Engineer: The target is a bacterial nuclear transport factor 2 family protein.

Target sequence: MSELPGPDSKHPARLASWKSADAVARGDKQAWLDNFADDAIVEDPIGKSMIDPTGEGFRGKEKIEQFWEKNIANMRPMFSLQHSICAGNECANVGTLAIQFPNGLITQLFGVFVYCVNREGKVISLRTYWEAEDMKIYPPIAERGR

Starting binder: DKKNRPSMLFELPDYLELGMDVDEIVETIYKYPQEFMELFGTTKPPVTELYLNGELKKAIGGSSKEEIKKAVEEILQ

Computed backbone of the complex, before any changes:
């Protein structure tokens, strides 16, 4: 537990996962993109989904930038991680991802978020594991009379 | 079939505490699944789950306003 991702993380993949989440939290697209290798792939989640209808993933900086524009730019994702486990050049973070959308909906999912890095510490693969039936959606409370 | 579908959760007392009547609650329950589908570009609605004080009372897979109203009235009786 004391080894959750942070700016002082020693394992390169754990550090990359923190840098990725930090860039997202600041809305800094260029910093987020700079954390990826040129030939990296994002699979979030793995396989066919509402986010990735073909299930082929988002390979390369152009596709990863498109992923940002569609799925990150106008949203407020927040992680609440319970565990961070490294092996080899990979880091598996376990916890809850909550996303607030512009229309006030909040989605919450529990999953595993795996970052794989190259020798330079750049992300070459982001694979996330979560199931649609475990996603909970919370509508905003309707405003009355105000 | 509710498999592989996210759930949208409506805690009914929250709306009553805002002073909403049943018809206003039904409009809210009808509205937000449609907004979800538009946001995600999907034609598959989430499962609508109706709660009373933290207890799941009914799960609806896709519903007209009339079906929602019936469910809400039964739960709040």

Analyst: Every structure here is computed rather than measured, as is every gain, loss or lack of effect.

Engineer: What do L18F, M20D and F36Y do together? Binder L18 rests on target I141, M20 grazes target R144, and F36 lies against target M50 and I137.

Analyst: They are predicted to be strongly deleterious, with no reliable placement of the binder. A hydroxyl at 36 may be costly among greasy side chains, but any of the changes could be responsible.

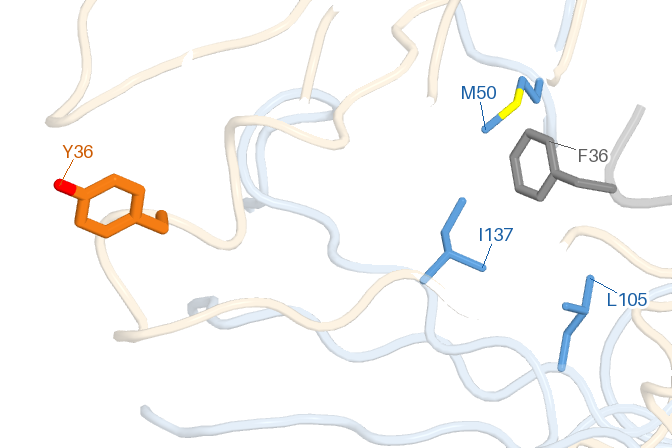
F36Y is overlaid on the earlier pose near target M50, L105 and I137, with the old side chain gray, the new one orange and target residues blue. Each close-up shows one of several predicted models, with close polar atoms joined by dashes; the text goes by what most predictions agree on, which may be fewer bonds.

Engineer: What about E24K with L39M? Binder E24 forms a salt bridge with target R144, and L39 touches target F101.

Analyst: The pair is predicted to be neutral, so the starting design remains the incumbent. K24 finds no lasting partner, while M39 reaches target F101 and L105. Either the salt bridge matters little or the added packing offsets its loss.

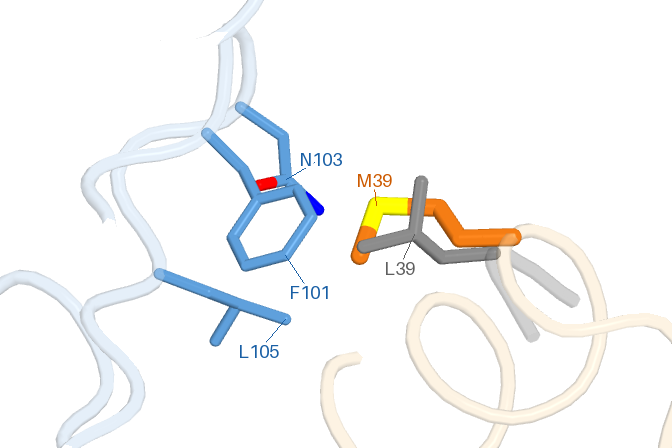
L39M is shown with target F101, N103 and L105.

Engineer: And N4W with R5N? Binder N4 has a backbone hydrogen bond to target E133, and R5 brushes target A132 and E133.

Analyst: This variant is predicted to be highly deleterious. W4 settles against target M50, A132 and M135, N5 remains marginal, and the binder's E24 salt bridge disappears. Accommodating the large ring may disturb the neighboring strand, though its effect isn't isolated.

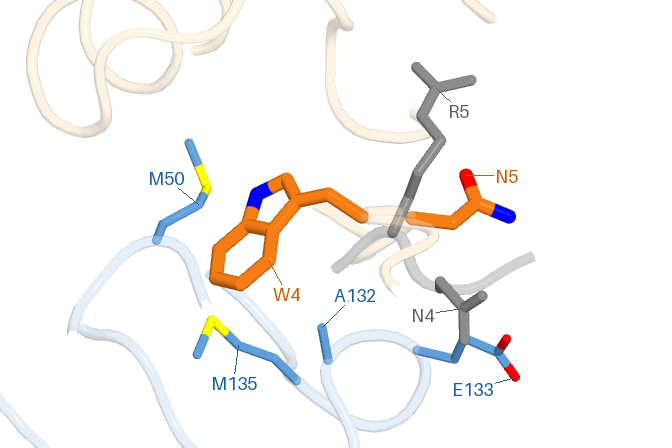
N4W and R5N appear with target M50, A132, E133 and M135.

Engineer: Suppose E24K comes with G19V. Besides the E24 bridge, target R144 has a hydrogen bond to the backbone of binder G19.

Analyst: That is predicted to be severely deleterious, and no dependable pose emerges. Since E24K was tolerated earlier, suspicion falls on valine. Glycine allows backbone angles that a branched residue resists, and this loop may need them.

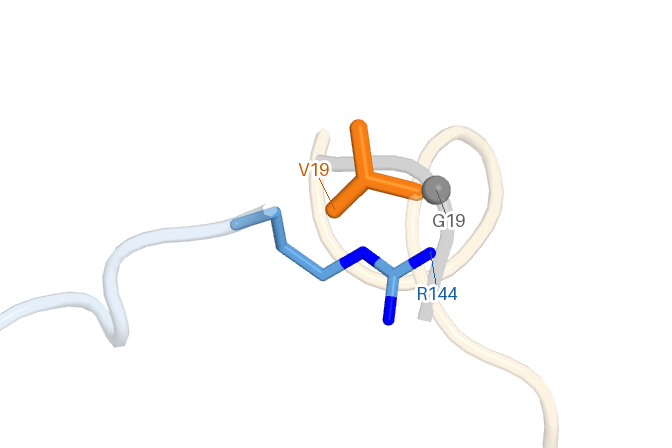
G19V is superimposed on the earlier pose beside target R144.

Engineer: How about G19A at that same loop position, plus E49P, where the binder's second strand just reaches target K136?

Analyst: A strongly deleterious effect is predicted. The binder shifts, A19 only skims target R146, P49 has no stable contact, and the E24 bridge is lost. This again suggests a need for glycine, although proline could also disrupt the strand.

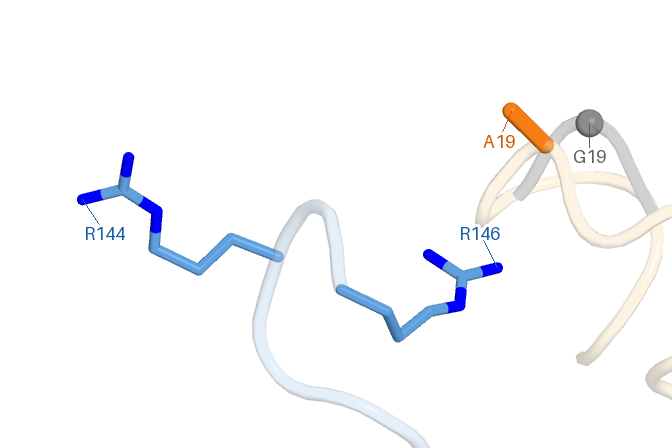
G19A is drawn with target R144 and R146.

Engineer: What happens with K3N and L18R? Binder K3 hardly meets target E133, and L18 sits on target I141.

Analyst: They are predicted to be neutral and aren't kept. N3 stays peripheral, and R18 still lies on target I141, presumably using its hydrocarbon stem. The binder's E24 bridge goes again, suggesting it is dispensable.

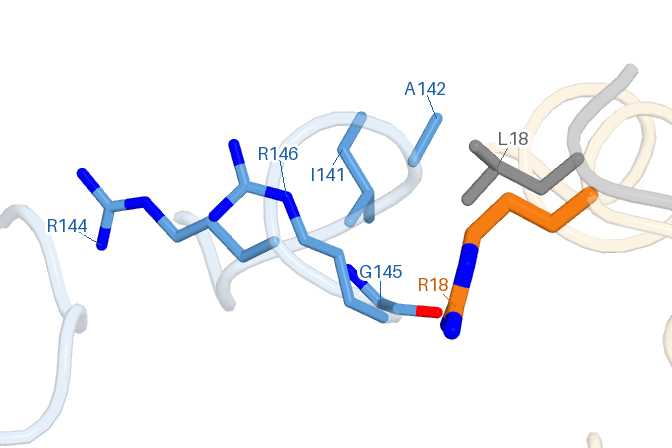
L18R is shown among target I141, A142, R144, G145 and R146.

Engineer: Take N4V and M8F. Binder N4 has its backbone bond to target E133, and M8, in the first strand, contacts target I137 and P139.

Analyst: The combination is predicted to be deleterious. V4 loses the bond. F8 adds target L105 and Y138, and binder F40 gains target T107, but binder D14 and L18 leave target I141. The rigid ring may improve local packing at the first helix's expense.

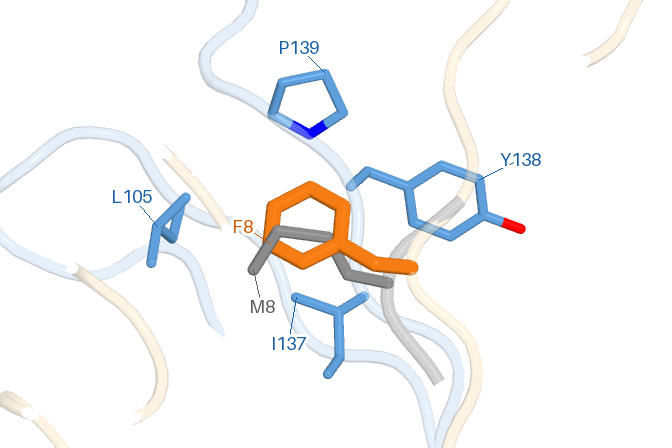
M8F appears with target L105, I137, Y138 and P139.

Engineer: What of S7D, E35G and L39F? Binder S7 pairs backbone to backbone with target M135 and I137, E35 grazes target N103, and L39 meets target F101.

Analyst: Together they are predicted to be very deleterious. D7 keeps the pairing and adds a salt bridge to target K136, F39 touches target M75 and F101, and G35 loses contact. Those contacts don't explain such a drop, though glycine may destabilize the binder's second helix.

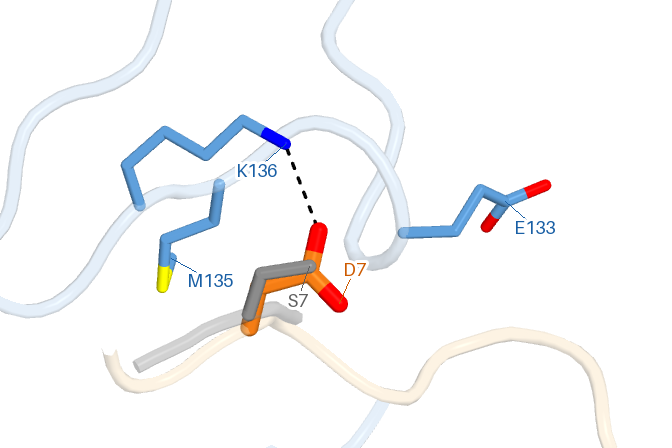
S7D is drawn with target E133, M135 and K136.

Engineer: Consider L9T, L18F and F36L. Binder L9 lies on target K136 and Y138 and bonds to the backbone of target I137. L18 touches target I141, and F36 touches target M50 and I137.

Analyst: These are predicted to be strongly deleterious. T9 keeps the backbone bond and Y138 but stops covering K136, which now pairs with binder S7 and E49. F18 retains target I141, L36 trades target M50 for L105, and binder P46 leaves target I137. The polar gains probably can't replace the hydrophobic cover.

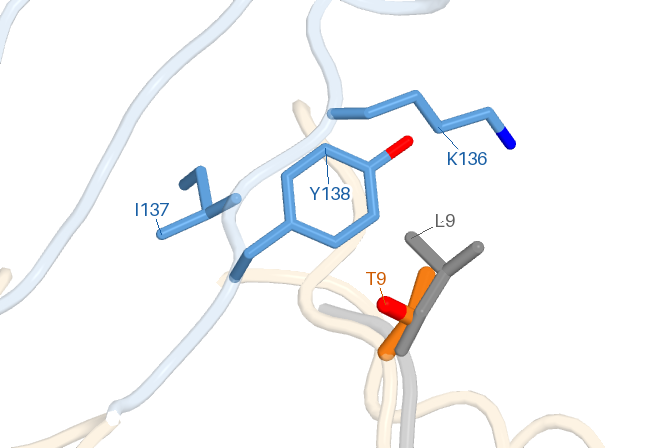
L9T is shown with target K136, I137 and Y138.

Engineer: And L9R with E24D, changing that leucine over target K136 and Y138 and the glutamate bridging to target R144?

Analyst: The prediction is deleterious. R9 preserves the packing and backbone bond, but brings positive charge close to target K136, while the shorter D24 loses its partner. Repulsion is the likelier cause, since losing that bridge was tolerated elsewhere.

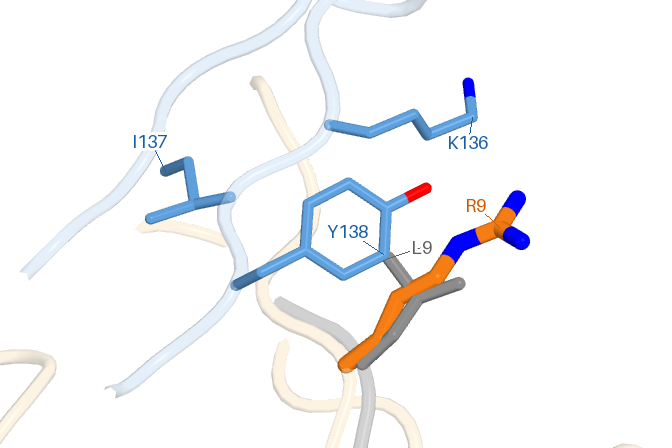
L9R appears beside target K136, I137 and Y138.

Engineer: How do L18G and Y32N fare? Binder L18 rests on target I141, and Y32 spans target L105, P139 and P140.

Analyst: They are predicted to be neutral, leaving the incumbent in place. N32 hydrogen bonds to target E143. Target R144 is brushed by G18 and gains packing from binder D14 and Y15, while D14 leaves target I141 and the E24 bridge breaks. The target's tail seems able to rearrange and compensate.

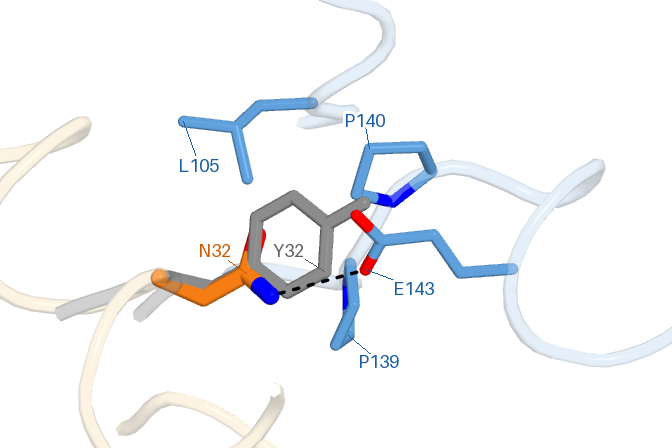
Y32N is drawn with target L105, P139, P140 and E143.

Engineer: What about R5Y, M20Q and P46L? Binder R5 skims target A132 and E133, M20 skims target R144, and P46 contacts target I137.

Analyst: This set is predicted to be deleterious. Y5 stays marginal, Q20 detaches and L46 keeps target I137. Binder P6 moves from target I137 toward A132, and the E24 bridge goes. A small displacement at the strand's start may contribute.

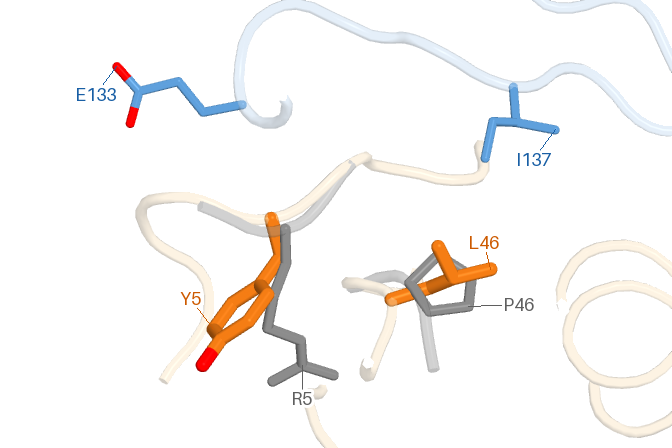
R5Y and P46L are shown with target E133 and I137.

Engineer: Now Y30H, P33V and F40M, all in the binder's second helix. Y30 and P33 have no lasting target contact, and F40 lies on target M50 and F101.

Analyst: The variant is predicted to be beneficial and becomes the incumbent with all three changes. H30 and V33 remain off the interface, and M40 keeps the same partners. Binder D14 and L18 leave target I141, and M8 leaves target P139, while Y15 gains target A142 and L18 gains target E143. Flexible methionine may fit better, or removing proline may reseat the helix.

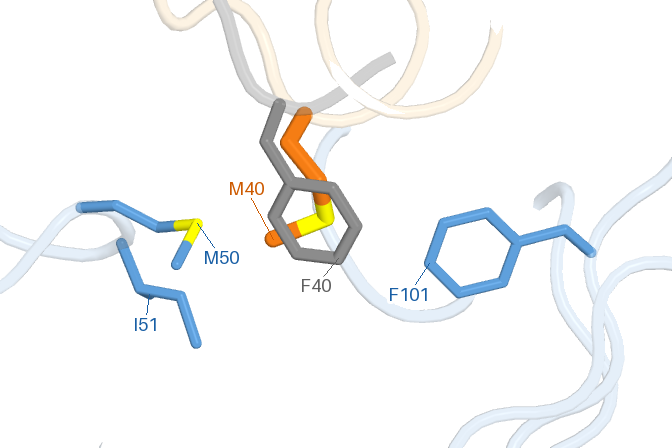
F40M appears with target M50, I51 and F101.

Engineer: From there, what about Y15F and M40F? Binder Y15 touches target A142, and M40 touches target M50 and F101.

Analyst: The pair is predicted to be deleterious. F15 loses contact, while F40 keeps both partners. Binder L18 loses a backbone bond to target R144, F36 leaves target L105, and P46 leaves target I137. Either the missing hydroxyl or the restored ring could unsettle the fit.

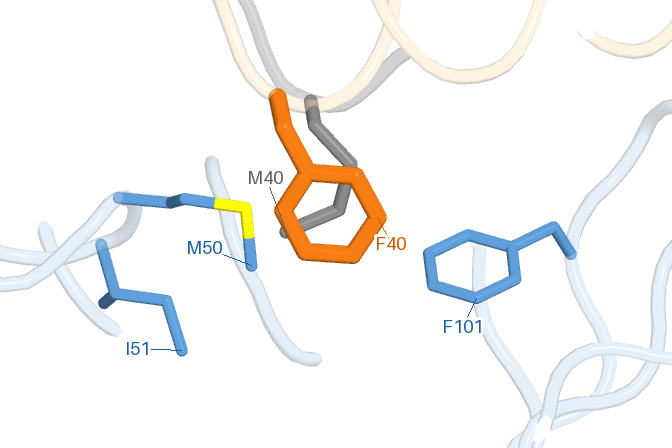
M40F is drawn with target M50, I51 and F101.

Engineer: And R5N with M8H? Binder R5 still just reaches target A132 and E133, and M8 now lies on target L105 and I137.

Analyst: They are predicted to be deleterious too. N5 stays peripheral and binder P6 gains target A132, but both H8 and binder F36 lose target L105. Polar histidine probably suits this greasy patch less than methionine.

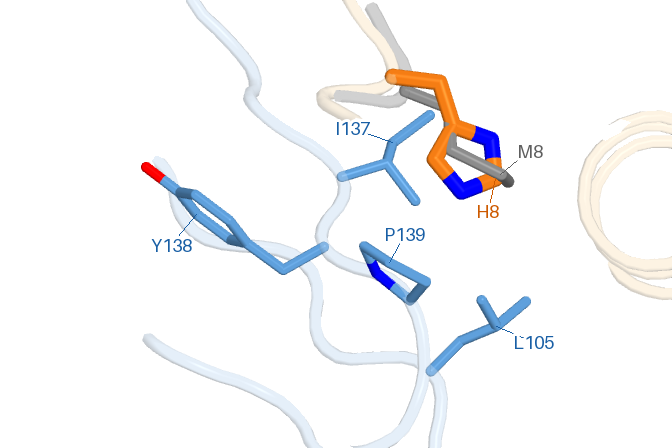
M8H is shown with target L105, I137, Y138 and P139.

Engineer: Suppose we make P6R, F10Y and M40R. Binder P6 nestles against target M50, M135 and I137, F10 against target P139, and M40 against target M50 and F101.

Analyst: The predicted effect is severely deleterious, with no trustworthy binding pose. Pushing arginines into a hydrophobic surface is a plausible cause, though the hydroxyl at 10 can't be cleared.

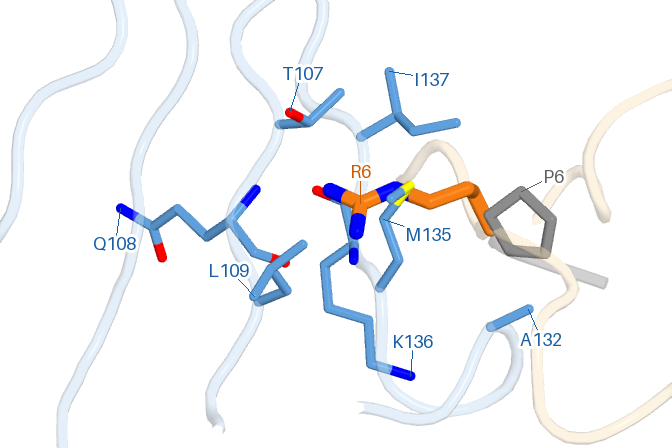
P6R is overlaid on the earlier pose near target T107, Q108, L109, A132, M135, K136 and I137.

Engineer: What do R5M, E35S and F36W do? Binder R5 remains at the edge of target A132 and E133, E35 hydrogen bonds to target N103, and F36 contacts target F101, L105 and I137.

Analyst: This variant is predicted to be deleterious. M5 reaches target M50, S35 keeps the bond, and W36 exchanges target F101 for M50. Binder Y15 slides from target A142 to I141, and L18 loses target A142 and E143. The larger ring may wedge the binder into a poorer position.

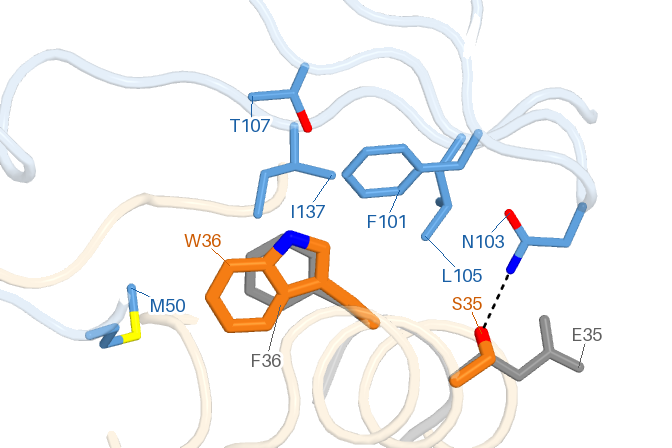
F36W and E35S appear with target M50, F101, N103, L105, T107 and I137.

Engineer: How about N4G and T42I? Binder N4 has its backbone bond to target E133, and T42 currently has no stable target contact.

Analyst: Both are carried forward, as the pair is predicted to be beneficial. G4 only brushes target A132 and E133, while I42 packs against target M50. Extending the hydrophobic cover probably helps, though glycine might also relax the binder's opening loop.

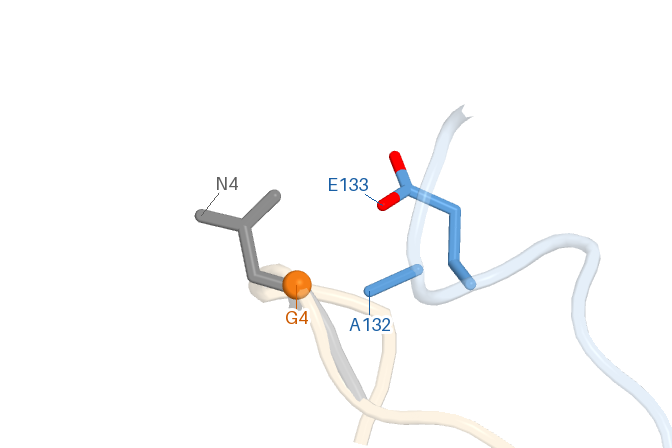
N4G is drawn with target A132 and E133.

Engineer: What about Y32Q with M40F? Binder Y32 covers target L105, P139 and P140, and M40 meets target M50 and F101.

Analyst: They are predicted to be deleterious. Q32 retains only target P139, and F40 adds target T107. Binder P6 loses target M50, M8 loses target L105, and L18 loses target A142. Asparagine at 32 was tolerated in another setting, and both returns to F40 fared worse, which hints at a preference for methionine without isolating it.

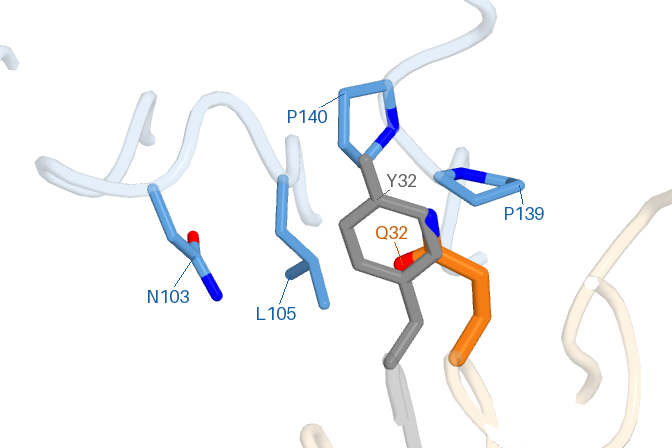
Y32Q is shown with target N103, L105, P139 and P140.

Engineer: Which design comes out best overall?

Analyst: The incumbent carrying N4G, Y30H, P33V, F40M and T42I. It is predicted to improve on the start, with a confidently modelled interface.

Final binder: DKKGRPSMLFELPDYLELGMDVDEIVETIHKYVQEFMELMGITKPPVTELYLNGELKKAIGGSSKEEIKKAVEEILQ

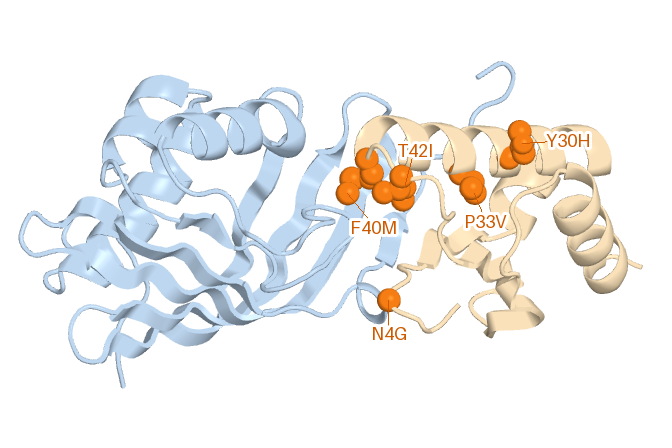
The whole final complex is shown with the target pale blue, the binder pale orange and the changed side chains as orange spheres.

Engineer: So what does this target want from a binder?

Analyst: The predictions favor a strand whose backbone pairs with target M135 and I137 through binder S7 and L9, with leucine at 9 covering target K136 and Y138. Around it they favor hydrophobic side chains of the right size: binder P6, M8, F36, L39, M40, I42 and P46 over target M50, F101, L105 and I137, and binder F10 and Y32 on target P139. Methionine seems acceptable at 39, while phenylalanine looks best at 36.

At the target's tail, they favor keeping binder G19 for its backbone bond to target R144, and Y15 against target A142. Binder position 18 and the E24 salt bridge appear more forgiving.

They disfavor positive charge beside target K136, charged or polar groups in the greasy patch, bigger rings at binder positions 4, 8 and 36, and glycine at 35. These preferences are inferred from changes made in groups, and extra contacts alone often fail to improve the predicted binding.